Substitutions in an antibody Fv against PTS fructose transporter subunit IIA

The target was PTS fructose transporter subunit IIA from Enterobacteriaceae: MAALTASCIDLNIQGNGAYSVLKQLATMALQNGFITDSHQFLQTLLLREKMHSTGFGSGVAVPHGKSACVKQPFVLFARKAQAIDWKASDGEDVNCWICLGVPQSGEEDQVKIIGTLCRKIIHQDFIHQLQQGDADQVLALLNQTLSS

The starting Fv, numbered sequentially along each chain, was: VH: QVQLQQSDAELVKPGASVKISCKASGYNVTMSAIHWAKQKPEQGLEWIGYIIYFDGDTKYNEKFKGKATLTADKSSSTAYMQLNSLTSEDSAVYFCKRHNGNHWGQGTTLTVSS VL: DIQMTQSPASLSVSVGETVTITCRASENIYKLLAWYQQKQGKSPQLLVYAADKLADGVPSRFSGSGSGTQYSLKINSLQSEDFGSYYCQHDSKGILTFGGGTRLEIK

Structure prediction before any mutation:
């Protein structure tokens, strides 16, 4: 997986519901050239959320999907000032999203990246840096996390 | 409604092993973690370690490496802690705790006696 | 690596009094601190998270405060149900560190 660049980070996304957030994440993926079809990727993200909420807890969700429209594994980060309901199991609203996309053949990459994120998201200091960091700090944090 | 149900109290002899279970209900465990803690009578809480259901990854307090082994089965939503080579110093109440939120198991009392 | 020093170890007080329990961290923990109450024979219950945020259902007579290395739990106008043990807890890199505890007893 290639390193995240500044265009993979948006600390001020808009919207008041899960559909609008996921649509913005799909738009970001298209604008970065990671996917060939933003509508198809949005549907993949929506279907994944319907299986089980990707709301990890502590204000963070991990929307993810495997799709033929994904060119290479990628990660995006988005933050919103006002948290919204993501049906997270801890009952907390979500204001940070780590979005993962992988190609149709990318099952092993998806499992590896999600496992890495699960290990980090349980660290309160990692969550704090995602919530409070500026774009450069968040970018460095995520690149350091995902290069291991 | 989130619940963590631990296995029943155990009375065992020195040198034996015991396996304590913690069954979760009311949420999807797949991306979550379970912590374990020890509390001796009239004493404070001591962190043992955690396990992540997703891939079984663990982290241990150095004091408990070799003493405790954490495993989990996400299909049954159950985490386990095995304690080996038991001595009287292992007599305590053991708690499981969900990483997120305010959910603890009810505790499992272990008594190690000859 | 981070150590939490909680004081006092025990307190004997009467209903209606105001109590403050302190927790000192060995380094800055950026308000990543929780307070728990534990009744005898029961599991711990969350009172305060993020140093100063009250958990759902916790009476307003409880309050948390602090920053940097110094944190406090305050209980105004103690009730009979407030007697028990109290613990601070910090999470760093998945490692849970508990303070030594404070036993709050009726005088």
């Amino acid at each position: 997986m290639a390193a995240l660049t500044a265009s993979c980070i948006d600390l001020n996304i808009q919207g008041n519901g899960a559909y609008s957030v996921l649509k913005q994440l799909a738009t970001m993926a298209l604008q970065n050239g990671f996917i060939t079809d933003s509508h198809q990727f949005l549907q993949t993200l929506l279907l994944r959320e319907k299986m089980h909420s990707t709301g990890f807890g502590s204000g963070v969700a991990v929307p993810h999907g495997k799709s033929a429209c994904v060119k290479q594994p990628f990660v995006l980060f988005a933050r919103k000032a006002q948290a919204i309901d993501w049906k997270a199991s801890d009952g907390e609203d979500v204001n940070c999203w780590i979005c993962l996309g992988v190609p149709q053949s990318g099952e092993e990459d998806q499992v590896k990246i999600i496992g890495t994120l699960c290990r980090k998201i349980i660290h309160q200091d990692f969550i704090h840096q995602l919530q409070q960091g500026d774009a450069d700090q968040v970018l460095a944090l995520l690149n350091q996390t995902l290069s291991s | 409604q989130v619940q963590l149900q631990q296995s029943d109290a155990e009375l065992v002899k020195p040198g034996a092993s015991v396996k304590i279970s913690c069954k979760a209900s009311g949420y999807n465990v797949t991306m979550s973690a379970i912590h374990w803690a020890k509390q001796k009578p009239e004493q404070g809480l001591e962190w043992i370690g955690y396990i992540i259901y997703f891939d079984g990854d663990t982290k241990y307090n150095e004091k408990f490496k070799g003493k405790a082994t954490l495993t989990a089965d996400k299909s049954s939503s159950t985490a386990y802690m095995q304690l080996n080579s038991l001595t009287s110093e292992d007599s305590a109440v053991y708690f499981c705790k969900r990483h997120n939120g305010n959910h603890w198991g009810q505790g499992t009392t272990l008594t190690v006696s000859s | 690596d981070i150590q939490m020093t909680q004081s006092p170890a025990s307190l004997s007080v009467s209903v209606g009094e105001t109590v403050t329990i302190t927790c000192r961290a060995s380094e800055n923990i950026y308000k990543l601190l929780a307070w728990y109450q534990q009744k005898q024979g029961k599991s711990p219950q969350l009172l305060v998270y993020a140093a100063d945020k009250l958990a759902d259902g916790v009476p307003s007579r409880f309050s948390g405060s602090g920053s940097g290395t110094q944190y406090s739990l305050k209980i105004n106008s103690l009730q009979s149900e407030d007697f028990g043990s109290y613990y601070c807890q910090h999470d760093s890199k998945g490692i849970l560190t508990f303070g030594g505890g404070t036993r709050l007893e009726i005088k």

Every structure and binding effect described here was predicted by computation, and none was measured.

Step 1. Heavy-chain N100G ranked worse than the starting design, which remained the reference. The CDR-H3 asparagine had hydrogen-bonded to the backbone of target F56 and rested against target F56 and D90. Glycine made no lasting contact, and heavy-chain A33 also lost its packing against target I122. Reaching these target loops probably required a side chain.

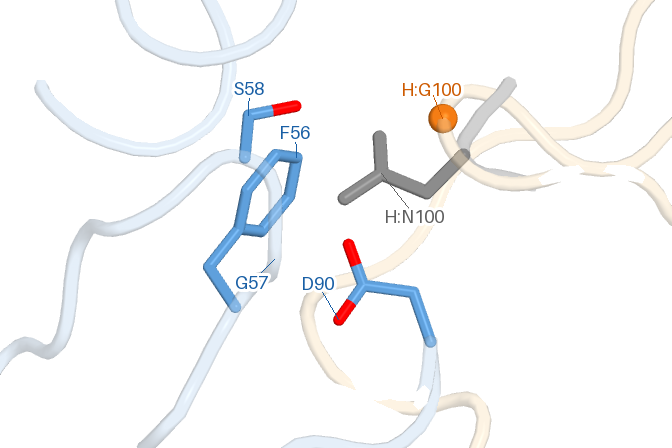
Heavy-chain N100G beside target F56, G57, S58 and D90, with the old side chain gray, the new one orange and target residues blue. Throughout, dashed lines are the polar contacts of just the one model drawn; the discussion ignores those that don't recur across predictions.

Step 2. Light-chain S92L increased predicted affinity and became the reference. Serine in CDR-L3 had only grazed target D125, whereas leucine lay against target Q124 and D125 and formed backbone-to-backbone hydrogen bonds with them. Light-chain K93 gained a salt bridge to target D125 while losing its packing against target H123. The larger side chain may have settled the loop where the backbones could pair.

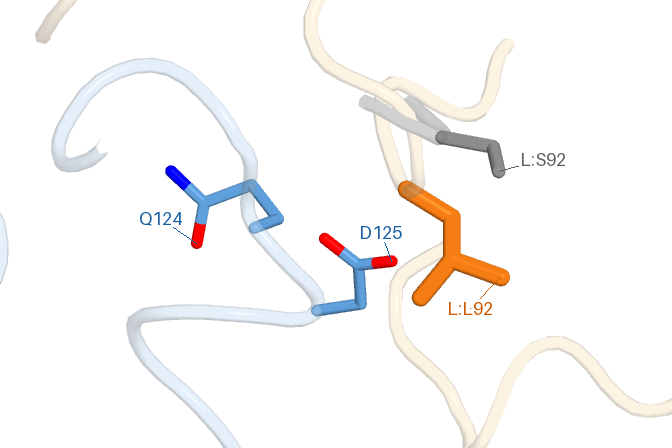
Light-chain S92L beside target Q124 and D125.

Step 3. Heavy-chain R98Q was predicted to be harmless but brought no gain, so it was not kept. Glutamine preserved arginine's hydrogen bond to the backbone of target S89, though not its packing or side-chain hydrogen bond there. Those lost contacts and the positive charge seemed dispensable.

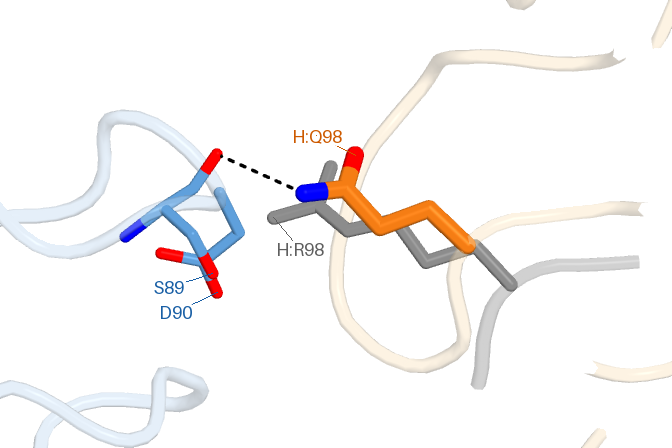
Heavy-chain R98Q beside target S89 and D90.

Step 4. Heavy-chain N28H/A33D ranked far worse than the reference. Histidine stayed against target H52 without asparagine's hydrogen bond, and aspartate, like alanine, only brushed target I122. Heavy-chain Y27 and I52 also lost contact with target S89 and C118, respectively. The missing bond or a charge beside a hydrophobic residue could have been responsible, but neither substitution was tried alone.

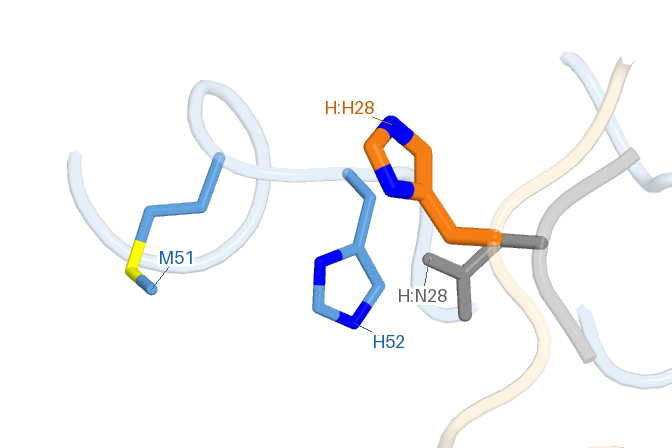
Heavy-chain N28H beside target M51 and H52.

Step 5. With heavy-chain Y27L, predicted affinity was lower. Leucine met target S89 as tyrosine had, so the local contacts did not explain the result. Heavy-chain N100 lost its hydrogen bond to the backbone of target F56, possibly a sign that the aromatic ring had helped position the binding loops.

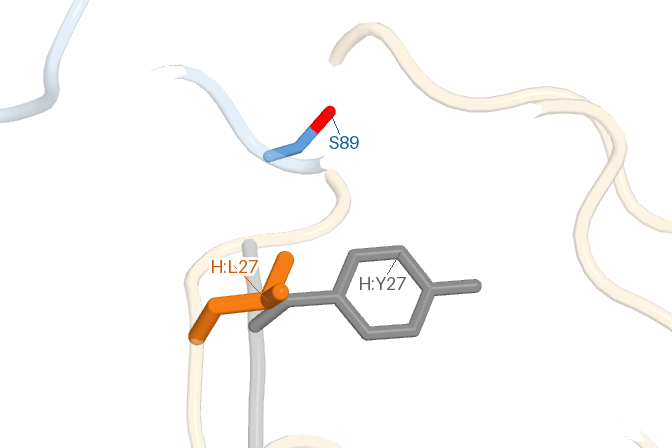
Heavy-chain Y27L beside target S89.

Step 6. Heavy-chain A33Y made the design far less likely to bind, by the model. Alanine had sat at the edge of contact with target I122, and the variant could not be placed reliably, so its contacts were unknown. A plausible reading was that tyrosine was too large for the space.

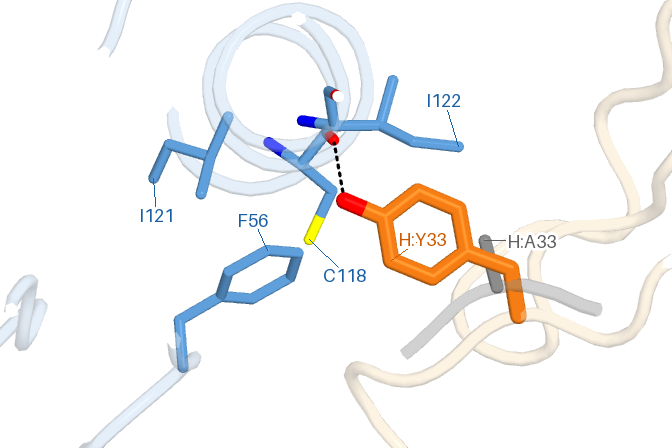
Heavy-chain A33Y beside target F56, C118, I121 and I122.

Step 7. Predicted affinity decreased sharply with heavy-chain I52D. The CDR-H2 isoleucine had nestled against C118, R119 and I122 on a target helix, while the variant gave no trustworthy bound structure. Burying a short, charged side chain against this largely nonpolar surface was probably costly, even with target R119 nearby.

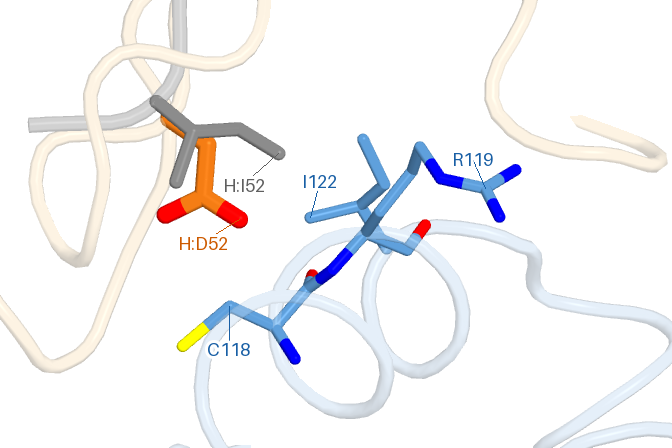
Heavy-chain I52D laid onto the earlier design's pose, beside target C118, R119 and I122.

Step 8. Heavy-chain F54V was predicted to be harmful. Phenylalanine had covered target V111, I114, G115 and C118, but valine only skimmed V111 and G115. Heavy-chain M31 picked up target I114, while heavy-chain Y27 lost its packing against target S89 and heavy-chain R98 its bond to that residue's backbone. Valine was hydrophobic but apparently too small to span the patch.

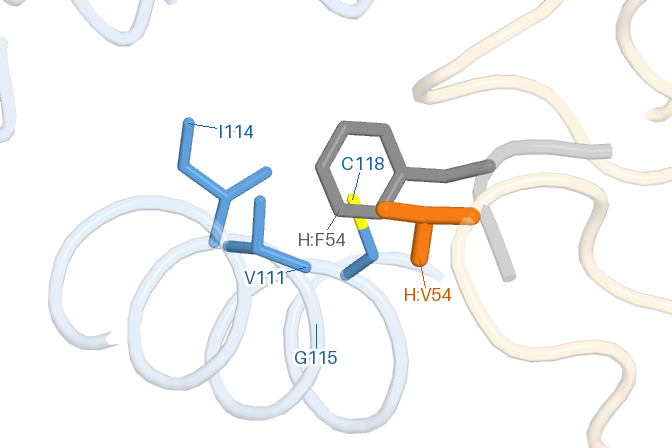
Heavy-chain F54V beside target V111, I114, G115 and C118.

Step 9. Heavy-chain D55N/R98I ranked worse. Heavy-chain position 55 went from glancing contact with target G115 to glancing contact with G115 and R119. Isoleucine lost all of arginine's contacts with target S89, including the backbone hydrogen bond that glutamine had preserved in step 3. That loss was a plausible cause, but it could not be separated from removing the aspartate's charge.

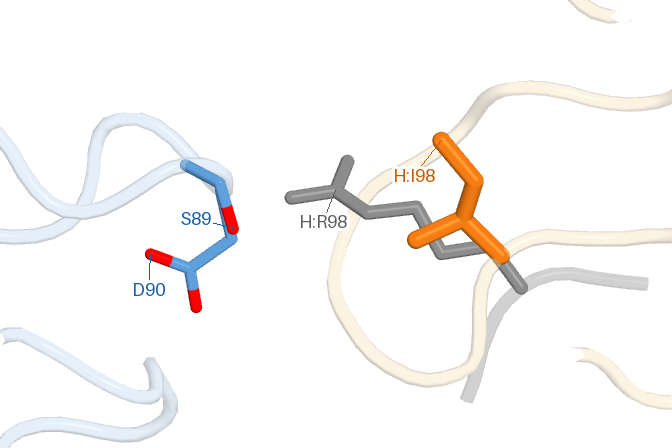
Heavy-chain R98I beside target S89 and D90.

Step 10. Heavy-chain F54R gave much lower predicted affinity. Of the patch under phenylalanine, arginine retained only target I114. Heavy-chain Y27 and I52 came away from target S89 and C118, respectively, and heavy-chain N100 lost its bond to the backbone of target F56. A flexible, charged side chain seemed a poor replacement for a flat, nonpolar ring.

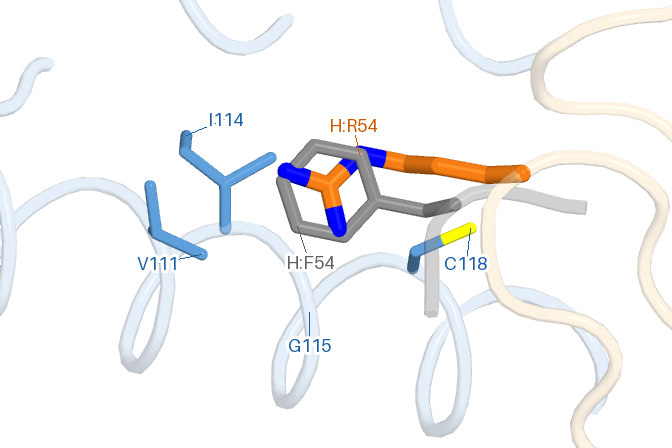
Heavy-chain F54R beside target V111, I114, G115 and C118.

Step 11. Heavy-chain M31F ranked better and joined light-chain S92L in the reference. Methionine in CDR-H1 had touched target T54 and C118, while phenylalanine reached target H52, F56, I114 and C118. The ring probably filled the space between the target's loop and helix more fully. Heavy-chain N100 lost its bond to the backbone of target F56 here too, suggesting that this bond was not essential.

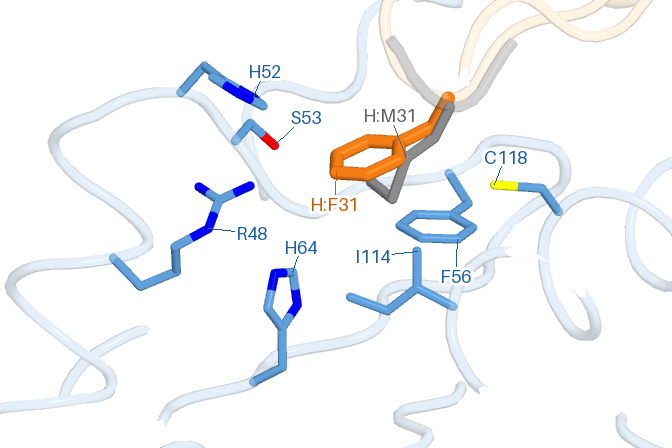
Heavy-chain M31F among target residues including H52, F56, I114 and C118.

Step 12. Heavy-chain D57Y was predicted to be helpful and was carried forward. Aspartate had both leaned on target R119 and formed a salt bridge with it, and tyrosine kept only the packing. An aromatic ring can offer arginine a broad surface and costs less to desolvate than a carboxylate, which may have outweighed the lost charge pair.

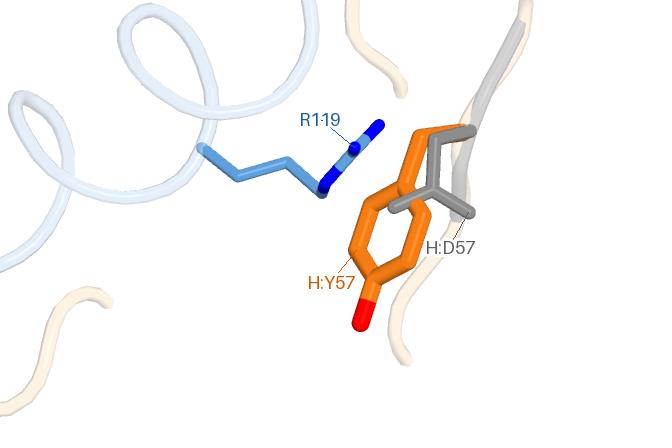
Heavy-chain D57Y beside target R119.

Step 13. Heavy-chain N102D left predicted affinity about unchanged, and the reference stood. Neither asparagine nor aspartate made persistent contact with the target, consistent with a CDR-H3 position outside the interface.

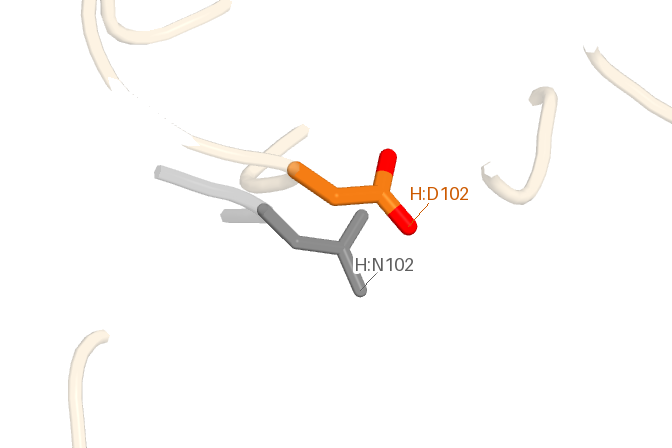
Heavy-chain N102D, with no target residue close enough to draw.

Step 14. Heavy-chain N100Q ranked level with the reference and was not adopted. By now the asparagine was hydrogen-bonded to target S58 and lay against target D90. Glutamine did the same and also touched target G57. Taken with the glycine result, this suggested that an amide of either length could serve.

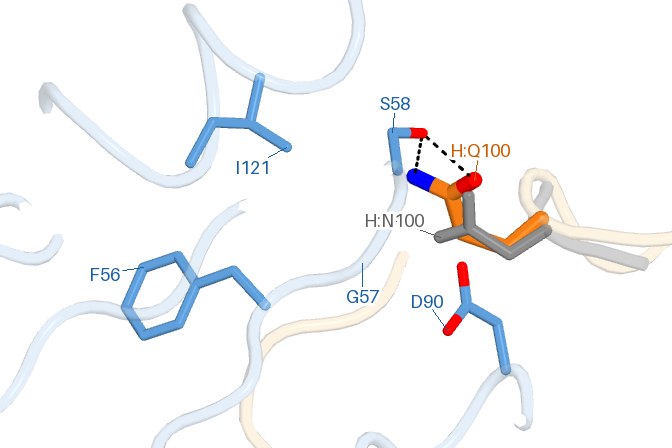
Heavy-chain N100Q beside target F56, G57, S58, D90 and I121.

Step 15. Heavy-chain Y57E/light-chain L92S was far less likely to bind than the reference, by the model. Glutamate still lay against target R119 but formed no salt bridge, and serine gave up leucine's packing and backbone hydrogen bonds with target Q124 and D125. Each substitution removed a residue that had helped earlier, so both may have contributed.

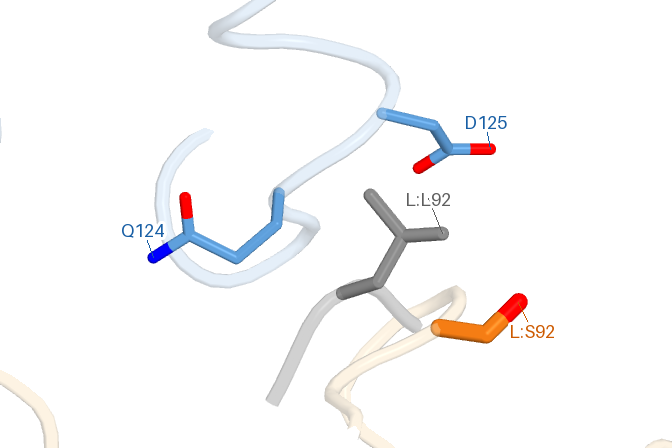
Light-chain L92S beside target Q124 and D125.

Step 16. Heavy-chain F54K was predicted to be very harmful. Lysine held on to target C118 but lost phenylalanine's contacts with target V111, I114 and G115. As with arginine, the likely problem was a charge on a nonpolar patch, combined with poorer coverage.

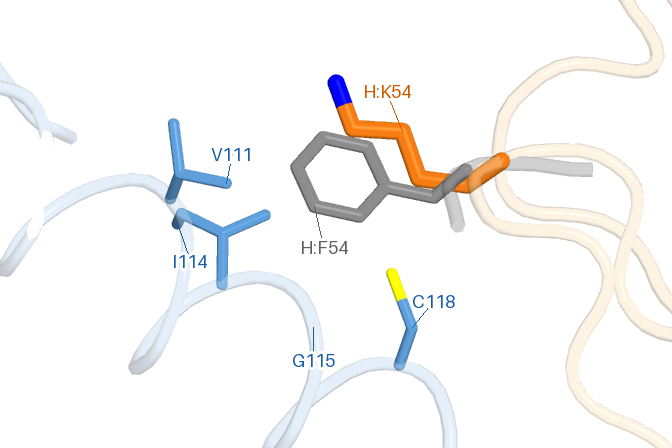
Heavy-chain F54K beside target V111, I114, G115 and C118.

Step 17. With heavy-chain N102D/light-chain Y30N, predicted affinity was higher, and both substitutions were kept. Neither position engaged the target steadily before or after. Light-chain K93 regained its packing against target H123, while light-chain L92 lost its backbone bond to target Q124 and its packing against target D125. These shifts did not explain the gain. Since heavy-chain N102D alone had been neutral, the benefit presumably came from light-chain Y30N or from the combination.

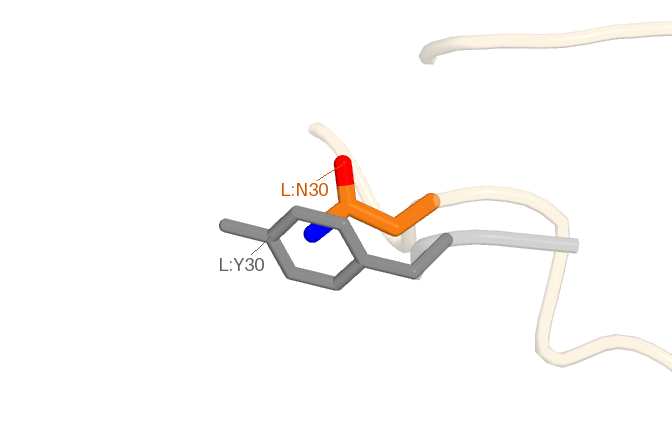
Light-chain Y30N, with the old binder laid onto the new pose and no target residue close enough to draw.

The best design overall carried heavy-chain M31F/D57Y/N102D and light-chain Y30N/S92L. It ranked far better than the starting design, and its interface was predicted with confidence.

Its sequence was: VH: QVQLQQSDAELVKPGASVKISCKASGYNVTFSAIHWAKQKPEQGLEWIGYIIYFDGYTKYNEKFKGKATLTADKSSSTAYMQLNSLTSEDSAVYFCKRHNGDHWGQGTTLTVSS VL: DIQMTQSPASLSVSVGETVTITCRASENINKLLAWYQQKQGKSPQLLVYAADKLADGVPSRFSGSGSGTQYSLKINSLQSEDFGSYYCQHDLKGILTFGGGTRLEIK

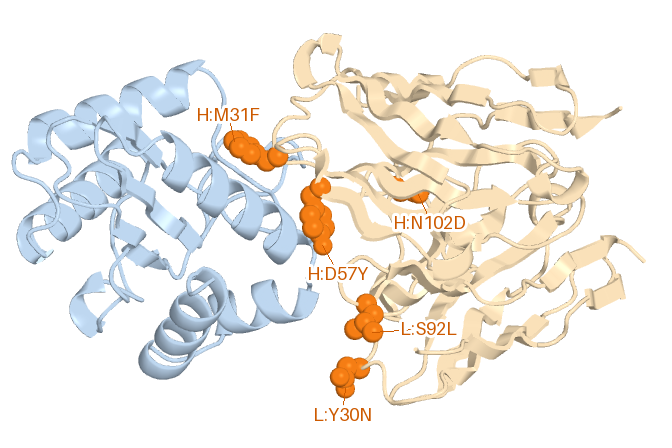
The whole final complex, with the target pale blue, the binder pale orange and side chains that differ from the start as orange spheres.

Above all, the predictions favored hydrophobic coverage of the target helix from V111 to I122. That meant aromatic rings at heavy-chain 31 and 54 and isoleucine at heavy-chain 52, with heavy-chain Y50 and H99, neither of them varied, also meeting target I122. Against target R119, tyrosine at heavy-chain 57 was preferred to a salt-bridging aspartate.

Around that core, the model favored tyrosine over leucine at heavy-chain 27 and an amide at heavy-chain 100. At heavy-chain 98 it accepted arginine or glutamine, both able to hydrogen-bond to the backbone of target S89. Leucine was preferred to serine at light-chain 92, although its direct contacts did not persist in the final complex.

The changes to avoid, by these predictions, were aspartate at heavy-chain 52, a positive charge or a small side chain at heavy-chain 54, and glycine at heavy-chain 100. Heavy-chain 33 looked best left small, and perhaps uncharged, though aspartate there was only tried alongside another substitution.